# Reading a minibinder interface with a VRR-NUC domain protein

The target is a VRR-NUC domain protein: MKKSEREIDAYLVKSVKNKNGLCMKWTSPGNAGVPDRIVIVPGGDVYFVELKAEGKRENLSPLQRNFIDKLKNLNCDVRVIASFQEVDKFIEEGMPK

The starting binder is: MTLEKAKKILFAVGAAETGTTDPKEIFNAAKRIYDRFSKLDTEEEFDKYAKELIKKMIKNGVKGLSEDDQQVLFNILKEAWKEIKQ

The two are predicted to dock like this:
Amino acid sequence: MKKSEREIDAYLVKSVKNKNGLCMKWTSPGNAGVPDRIVIVPGGDVYFVELKAEGKRENLSPLQRNFIDKLKNLNCDVRVIASFQEVDKFIEEGMPK
Amino acid sequence: MTLEKAKKILFAVGAAETGTTDPKEIFNAAKRIYDRFSKLDTEEEFDKYAKELIKKMIKNGVKGLSEDDQQVLFNILKEAWKEIKQ
């Protein structure tokens, strides 16, 4: 069974906490398209993370795509994560050893 | 911690605090926090402001901040503040 967005979100939160990072849920009333999470790691690196259910990675709304592009134009690191394996890779790449 | 990373952290906090997708509004919030940090001269002043800032973020809808998470955020903000003050 493919993992739901909720399951992947929970796994991300656990994985970040295990590495002493912060995984905040970003809520934007009336502003569709904000990424689901802001991750800040020890050492100060910042990531904006959009979560999708497994198999649904490419289901970005136009509003999500537009805001992600704005963040990237501001030199922000924005990730789209849609599996446990992608969470593991994100942790390996983004967290201090 | 570098100054560039400290500024990026304040941009992320500004985004979370305001809940907007308007980059100008996010930047304005981040600049307000940066300017406030630059005027805090003691750890006591910083501690008071940082606690108020975190409470405001939660009031404005930031989720997933347990007490432990709030301590992690507080520590990150203090490192950013020290970098800005140096």

Every structure and binding outcome here is a computational prediction, not a measurement.

## 1. T21P

What happens when T21P puts proline into a binder loop?

Prediction: The design ranks better than the start. T21 hydrogen-bonds to target N31 and touches target F67, whereas P21 rests against target A32. Binder I26 also gains contact with target W26. Proline restricts the backbone, which may favor a suitable loop shape. This design becomes the parent, the best so far and the basis for further edits.

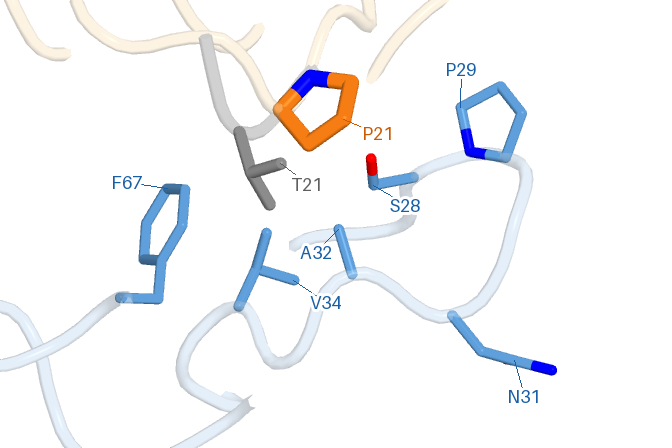
T21P near target N31, A32 and F67, with the old side chain gray, the new one orange and target residues blue. The close-ups each come from a single predicted structure, whose polar contacts are dashed; the description keeps to bonds found in a majority of the models.

## 2. F11T and G61S

How do two hydroxyl groups fare, F11T in helix 1 and G61S in helix 3?

Prediction: Predicted affinity is far lower. Binder F11 lies against target F48, L71, L74 and C76, while threonine only grazes the last. S61 keeps the backbone hydrogen bonds to target T27. A polar group may suit that hydrophobic patch poorly, but neither edit is isolated.

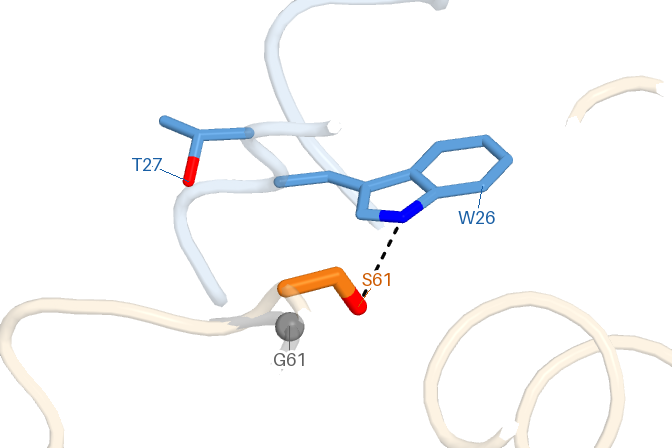
G61S beside target W26 and T27.

## 3. I9V and P23I

What follows from I9V in helix 1 together with P23I in helix 2?

Prediction: The pair is predicted to stabilize the complex. The shorter V9 keeps target G44 but loses target V46. I23 retains target F67 and trades target K70 for L74, plausibly a better match for its branched hydrocarbon. The credit cannot be divided, and both edits enter the parent.

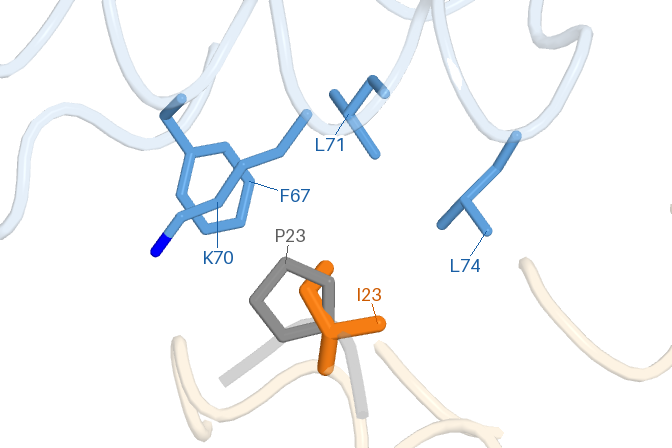
P23I among target F67, K70, L71 and L74.

## 4. D69F

What if D69F replaces an acid in helix 4 with an aromatic ring?

Prediction: The rank is about the same, so the parent stays. D69 forms a salt bridge with target K17 and touches target L22. F69 spreads across target V13, K17, G21, L22 and C23, while binder D68 takes over the bridge. Broader contact brings no evident advantage here.

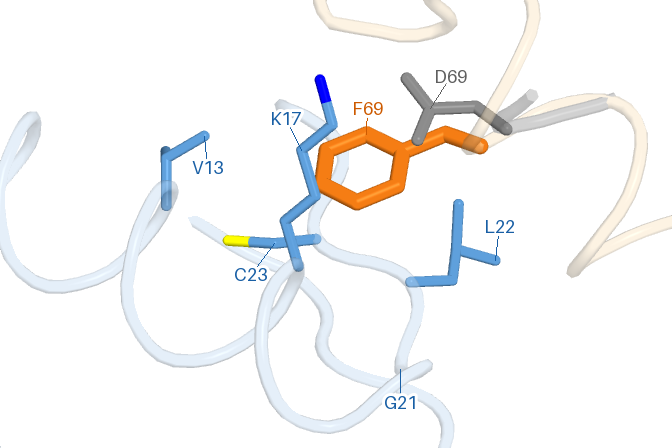
D69F near target V13, K17 and L22.

## 5. D69Y and V72S

How does helix 4 respond to D69Y with V72S?

Prediction: This design ranks worse. Y69 touches target K17 and L22 without the salt bridge. V72 brushes target N20, G21 and L22, but serine reaches only the first, and binder I76 loses target P42. Reduced hydrophobic cover may contribute.

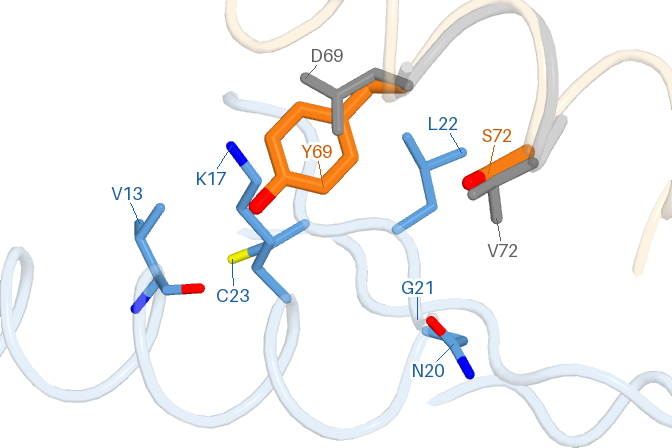
D69Y and V72S near target K17, N20 and L22.

## 6. A12K and V72A

What comes of A12K in helix 1 alongside V72A in helix 4?

Prediction: The variant ranks far worse, and the binder cannot be placed reliably on the target. In the parent, A12 sits against target I40 and V46, while V72 makes only glancing contact. A long, charged lysine may not fit that nonpolar space, though there are no dependable new contacts to confirm it.

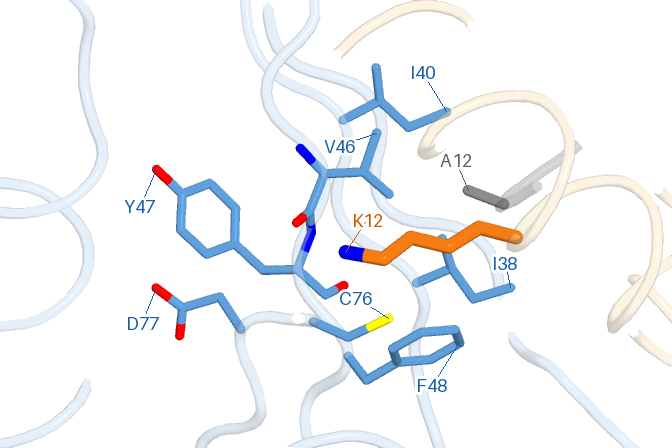
A12K with target I38, I40, V46 and F48.

## 7. G19F and D69Y

Suppose D69Y is paired with the loop edit G19F instead?

Prediction: Predicted affinity is essentially unchanged. G19 skims target residues W26 to P29, whereas F19 leans on target T27. Y69 again exchanges the salt bridge for packing against target K17. This suggests that V72S is the costly edit in step 5, unless G19F compensates here.

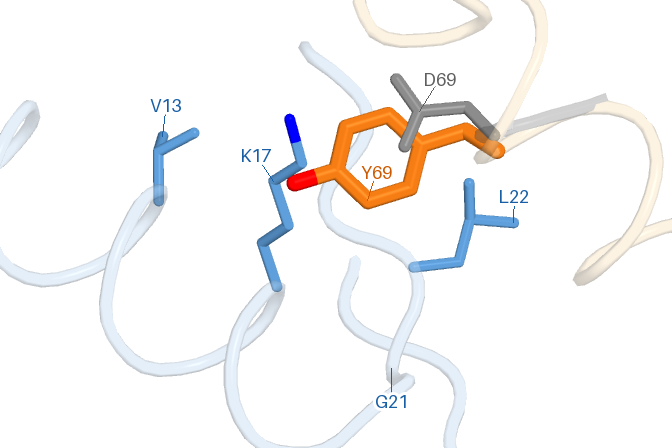
D69Y beside target K17 and L22.

## 8. A16V and L65I

What do A16V in helix 1 and L65I in a loop do together?

Prediction: They rank level with the parent. V16 touches target M24, as alanine does. Binder position 65 loses its contact with that methionine, while binder M57 gains one. Several hydrophobic side chains seem able to share the job of covering it.

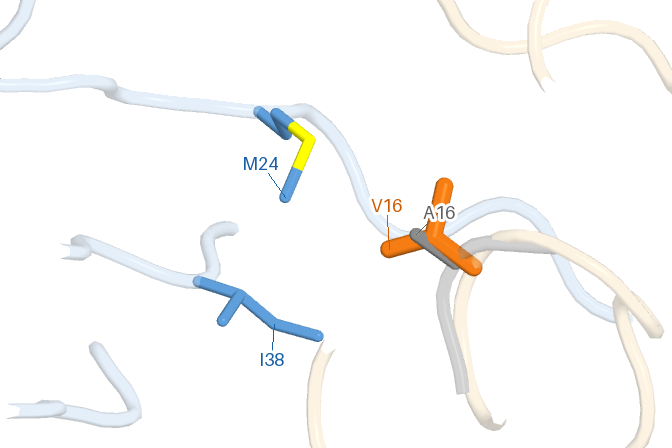
A16V near target M24 and I38.

## 9. E79A

What is the effect of trimming a helix 4 glutamate with E79A?

Prediction: The rank hardly moves. E79 hydrogen-bonds to the backbone of target G43, while alanine makes no lasting contact. The bond appears dispensable, perhaps because water can satisfy the same groups.

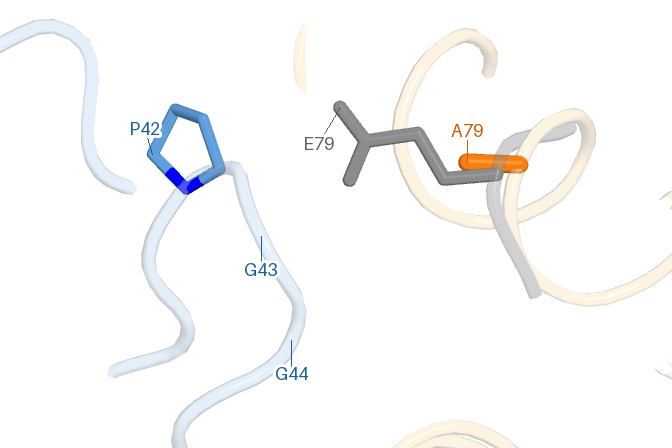
E79A near target P42, G43 and G44.

## 10. A15R and I26V

Where does A15R in helix 1, combined with I26V in helix 2, leave the design?

Prediction: The edits are predicted to destabilize the complex greatly. In the parent, both positions touch target W26. R15 keeps that contact and reaches target V34 and I38, while V26 falls out of contact. Placing charge among hydrophobic residues is a plausible cost, as is shortening I26.

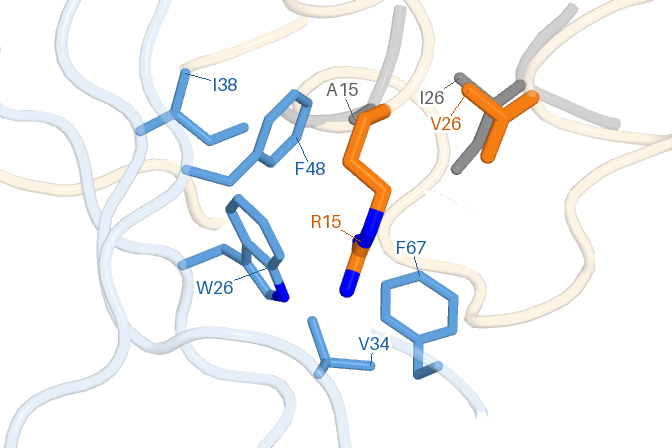
A15R and I26V around target W26, V34 and I38.

## 11. T20A and D69E

How about the loop edit T20A with D69E in helix 4?

Prediction: Predicted affinity stays about level. Binder position 20 remains only marginally in touch with target S28. E69 keeps target L22 but loses the salt bridge to target K17, another sign that this charge pair may add little.

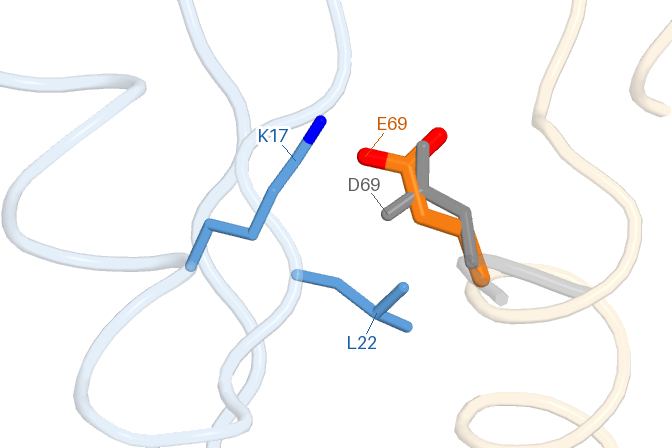
D69E beside target K17 and L22.

## 12. F11V

What does F11V do on its own in helix 1?

Prediction: It ranks about the same as the parent. F11 presses against target F48 and L71, while valine merely grazes the former. Binder I23 picks up target K70 and L71, which may compensate. Losing the ring is therefore unlikely to explain step 2 by itself.

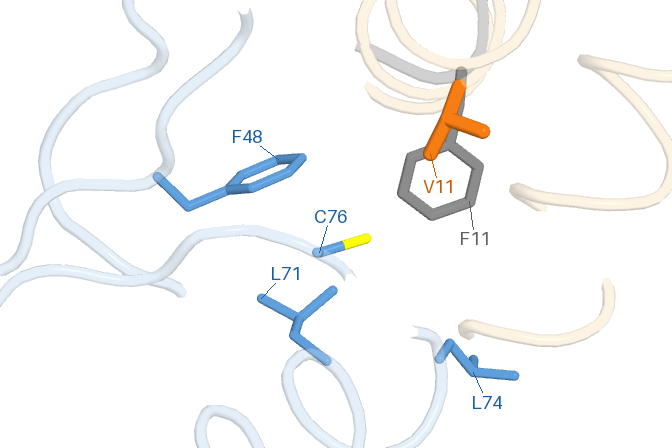
F11V facing target F48, L71, L74 and C76.

## 13. F11Y and G19N

What if F11Y adds a hydroxyl to helix 1 while G19N adds an amide to the loop?

Prediction: Predicted affinity is lower. Y11 keeps target F48 but shifts from target L71 to L74 and C76. N19 adds hydrogen bonds to target T27 and S28. Removing water from the new polar groups may cost more than these bonds repay.

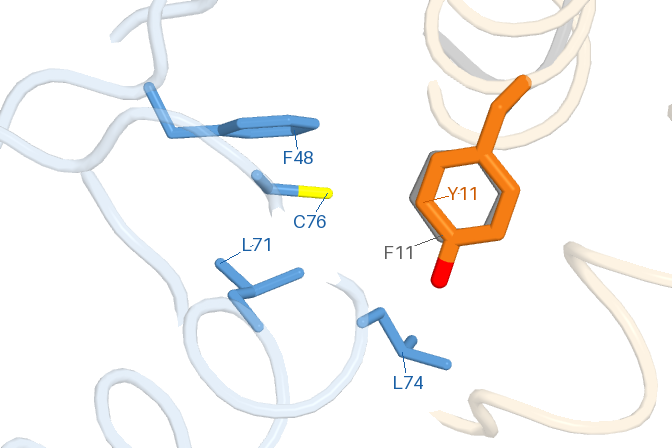
F11Y near target F48, L71, L74 and C76.

## 14. F27Q and L65M

How do F27Q in helix 2 and the loop edit L65M compare with the parent?

Prediction: They rank better, and both are carried forward. F27 has no lasting target contact, and Q27 just brushes target L74. M65, like leucine, lies against target M24. Binder M57 joins it there, and binder G61 regains a backbone hydrogen bond to target T27. Flexible methionine may help this region settle, but either edit could be responsible.

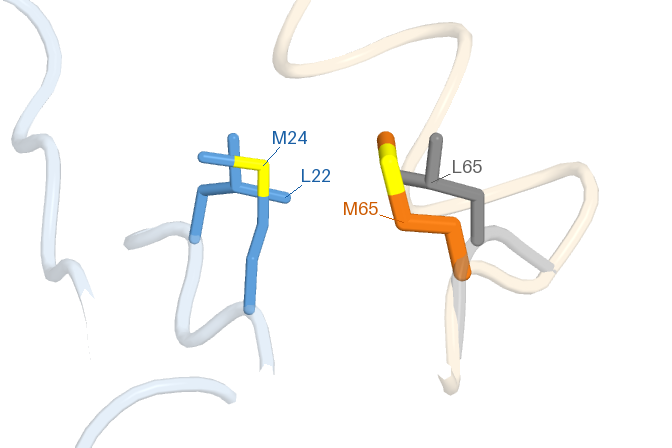
L65M beside target L22 and M24.

## 15. F11I and G19Y

What results from F11I in helix 1 and G19Y in the loop?

Prediction: The combination is predicted to destabilize the complex. In this parent, F11 contacts target F48, L71, L74 and C76, whereas isoleucine scarcely reaches the last. Y19 meets target P29. Lost hydrophobic packing may matter, but valine is tolerated in step 12, so G19Y or the changed parent may also contribute.

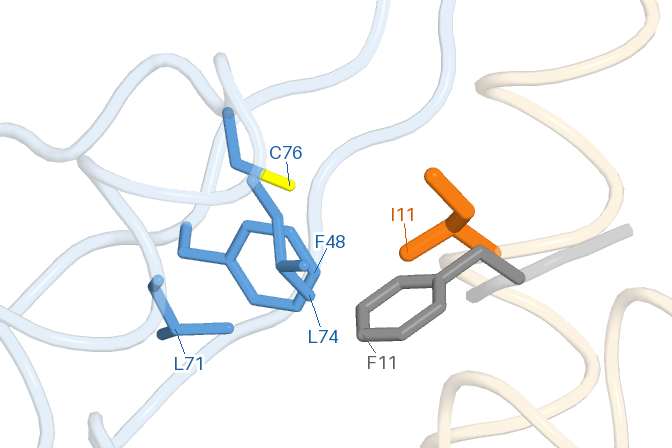
F11I facing target F48, L71, L74 and C76.

## 16. F11Y and E79K

And if F11Y comes with a charge reversal in helix 4, E79K?

Prediction: The design ranks worse. Y11 keeps the ring's target partners, while K79 loses the hydrogen bond to target G43. That bond seems expendable in step 9, so suspicion falls on the added hydroxyl or the positive charge. The contacts do not settle which.

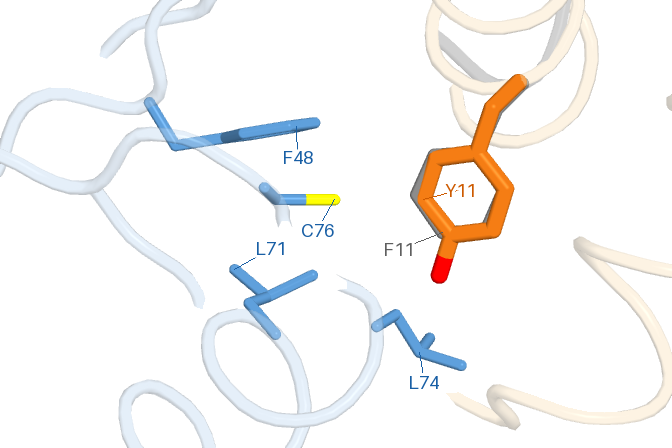
F11Y among target F48, L71, L74 and C76.

## 17. I23Q and I26V

What happens when helix 2 carries both I23Q and I26V?

Prediction: Predicted affinity is much lower. Q23 keeps target K70 and L74 but loses target F67, and V26 gives up a faint contact with target W26. A polar amide probably covers an aromatic surface less well than isoleucine. However, I26V also accompanies the large drop in step 10 and may share the blame.

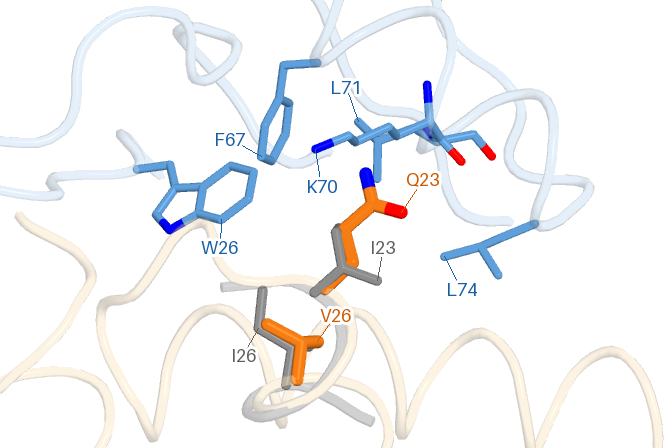
I23Q and I26V near target W26, F67, K70 and L74.

## 18. K63R

What does exchanging one basic loop residue for another, K63R, do?

Prediction: The rank is practically unchanged. Both residues touch target T27 and form a backbone-to-backbone hydrogen bond with target K25. That bond needs no particular side chain, which may explain the tolerance.

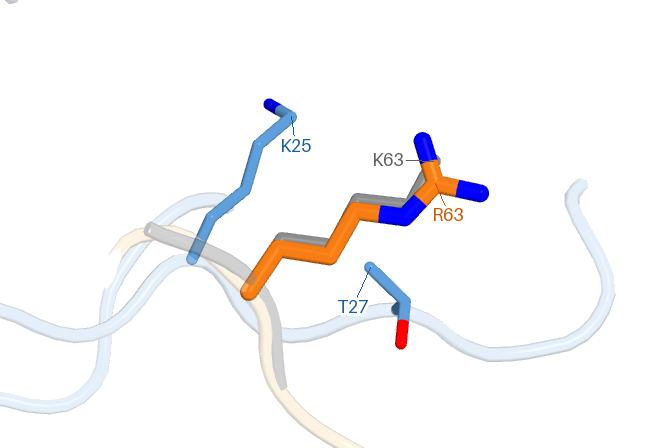
K63R beside target K25 and T27.

## 19. A15I and N60Q

How do A15I in helix 1 and N60Q in helix 3 fare?

Prediction: The pair ranks worse. I15 extends beyond alanine's partner, target W26, to target I38 and F48. Binder position 60 only skims target T27 either way. Together with step 10, this suggests limited room at binder position 15, although neither step isolates it.

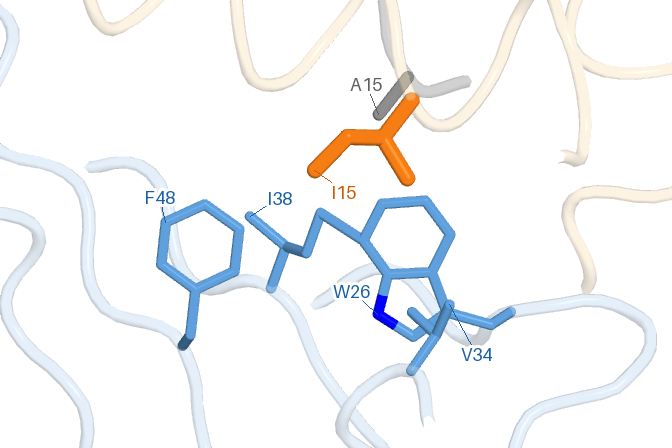
A15I among target W26, V34, I38 and F48.

## What the predictions favor

The best design comes from step 14 and ranks far better than the start. It carries I9V, T21P, P23I, F27Q and L65M, and its interface is modelled with confidence.

Its sequence is: MTLEKAKKVLFAVGAAETGTPDIKEIQNAAKRIYDRFSKLDTEEEFDKYAKELIKKMIKNGVKGMSEDDQQVLFNILKEAWKEIKQ

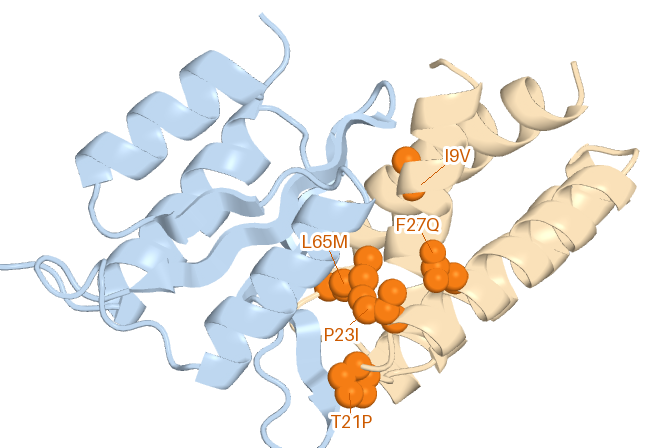
The final complex, with the target pale blue, the binder pale orange and side chains that differ from the start as orange spheres.

The predictions favor a largely hydrophobic interface. Binder F11 and I23 cover the target patch formed by F48, F67, L71, L74 and C76. Binder M57, V62 and M65 gather around target M24, while binder L73 meets target L22 and binder I76 meets target I40 to P42. Proline is favored at binder position 21, and binder G61 and K63 supply backbone hydrogen bonds to target T27 and K25.

There is latitude in the binder for valine at 11, arginine at 63, phenylalanine at 69 and alanine at 79, each tolerated singly. The warnings all come from paired edits, so they are less certain. The predictions favor keeping alanine at 12 and 15, isoleucine at 26 and valine at 72, while avoiding polar side chains at 11 and 23 and bulky or charged ones at 12 and 15.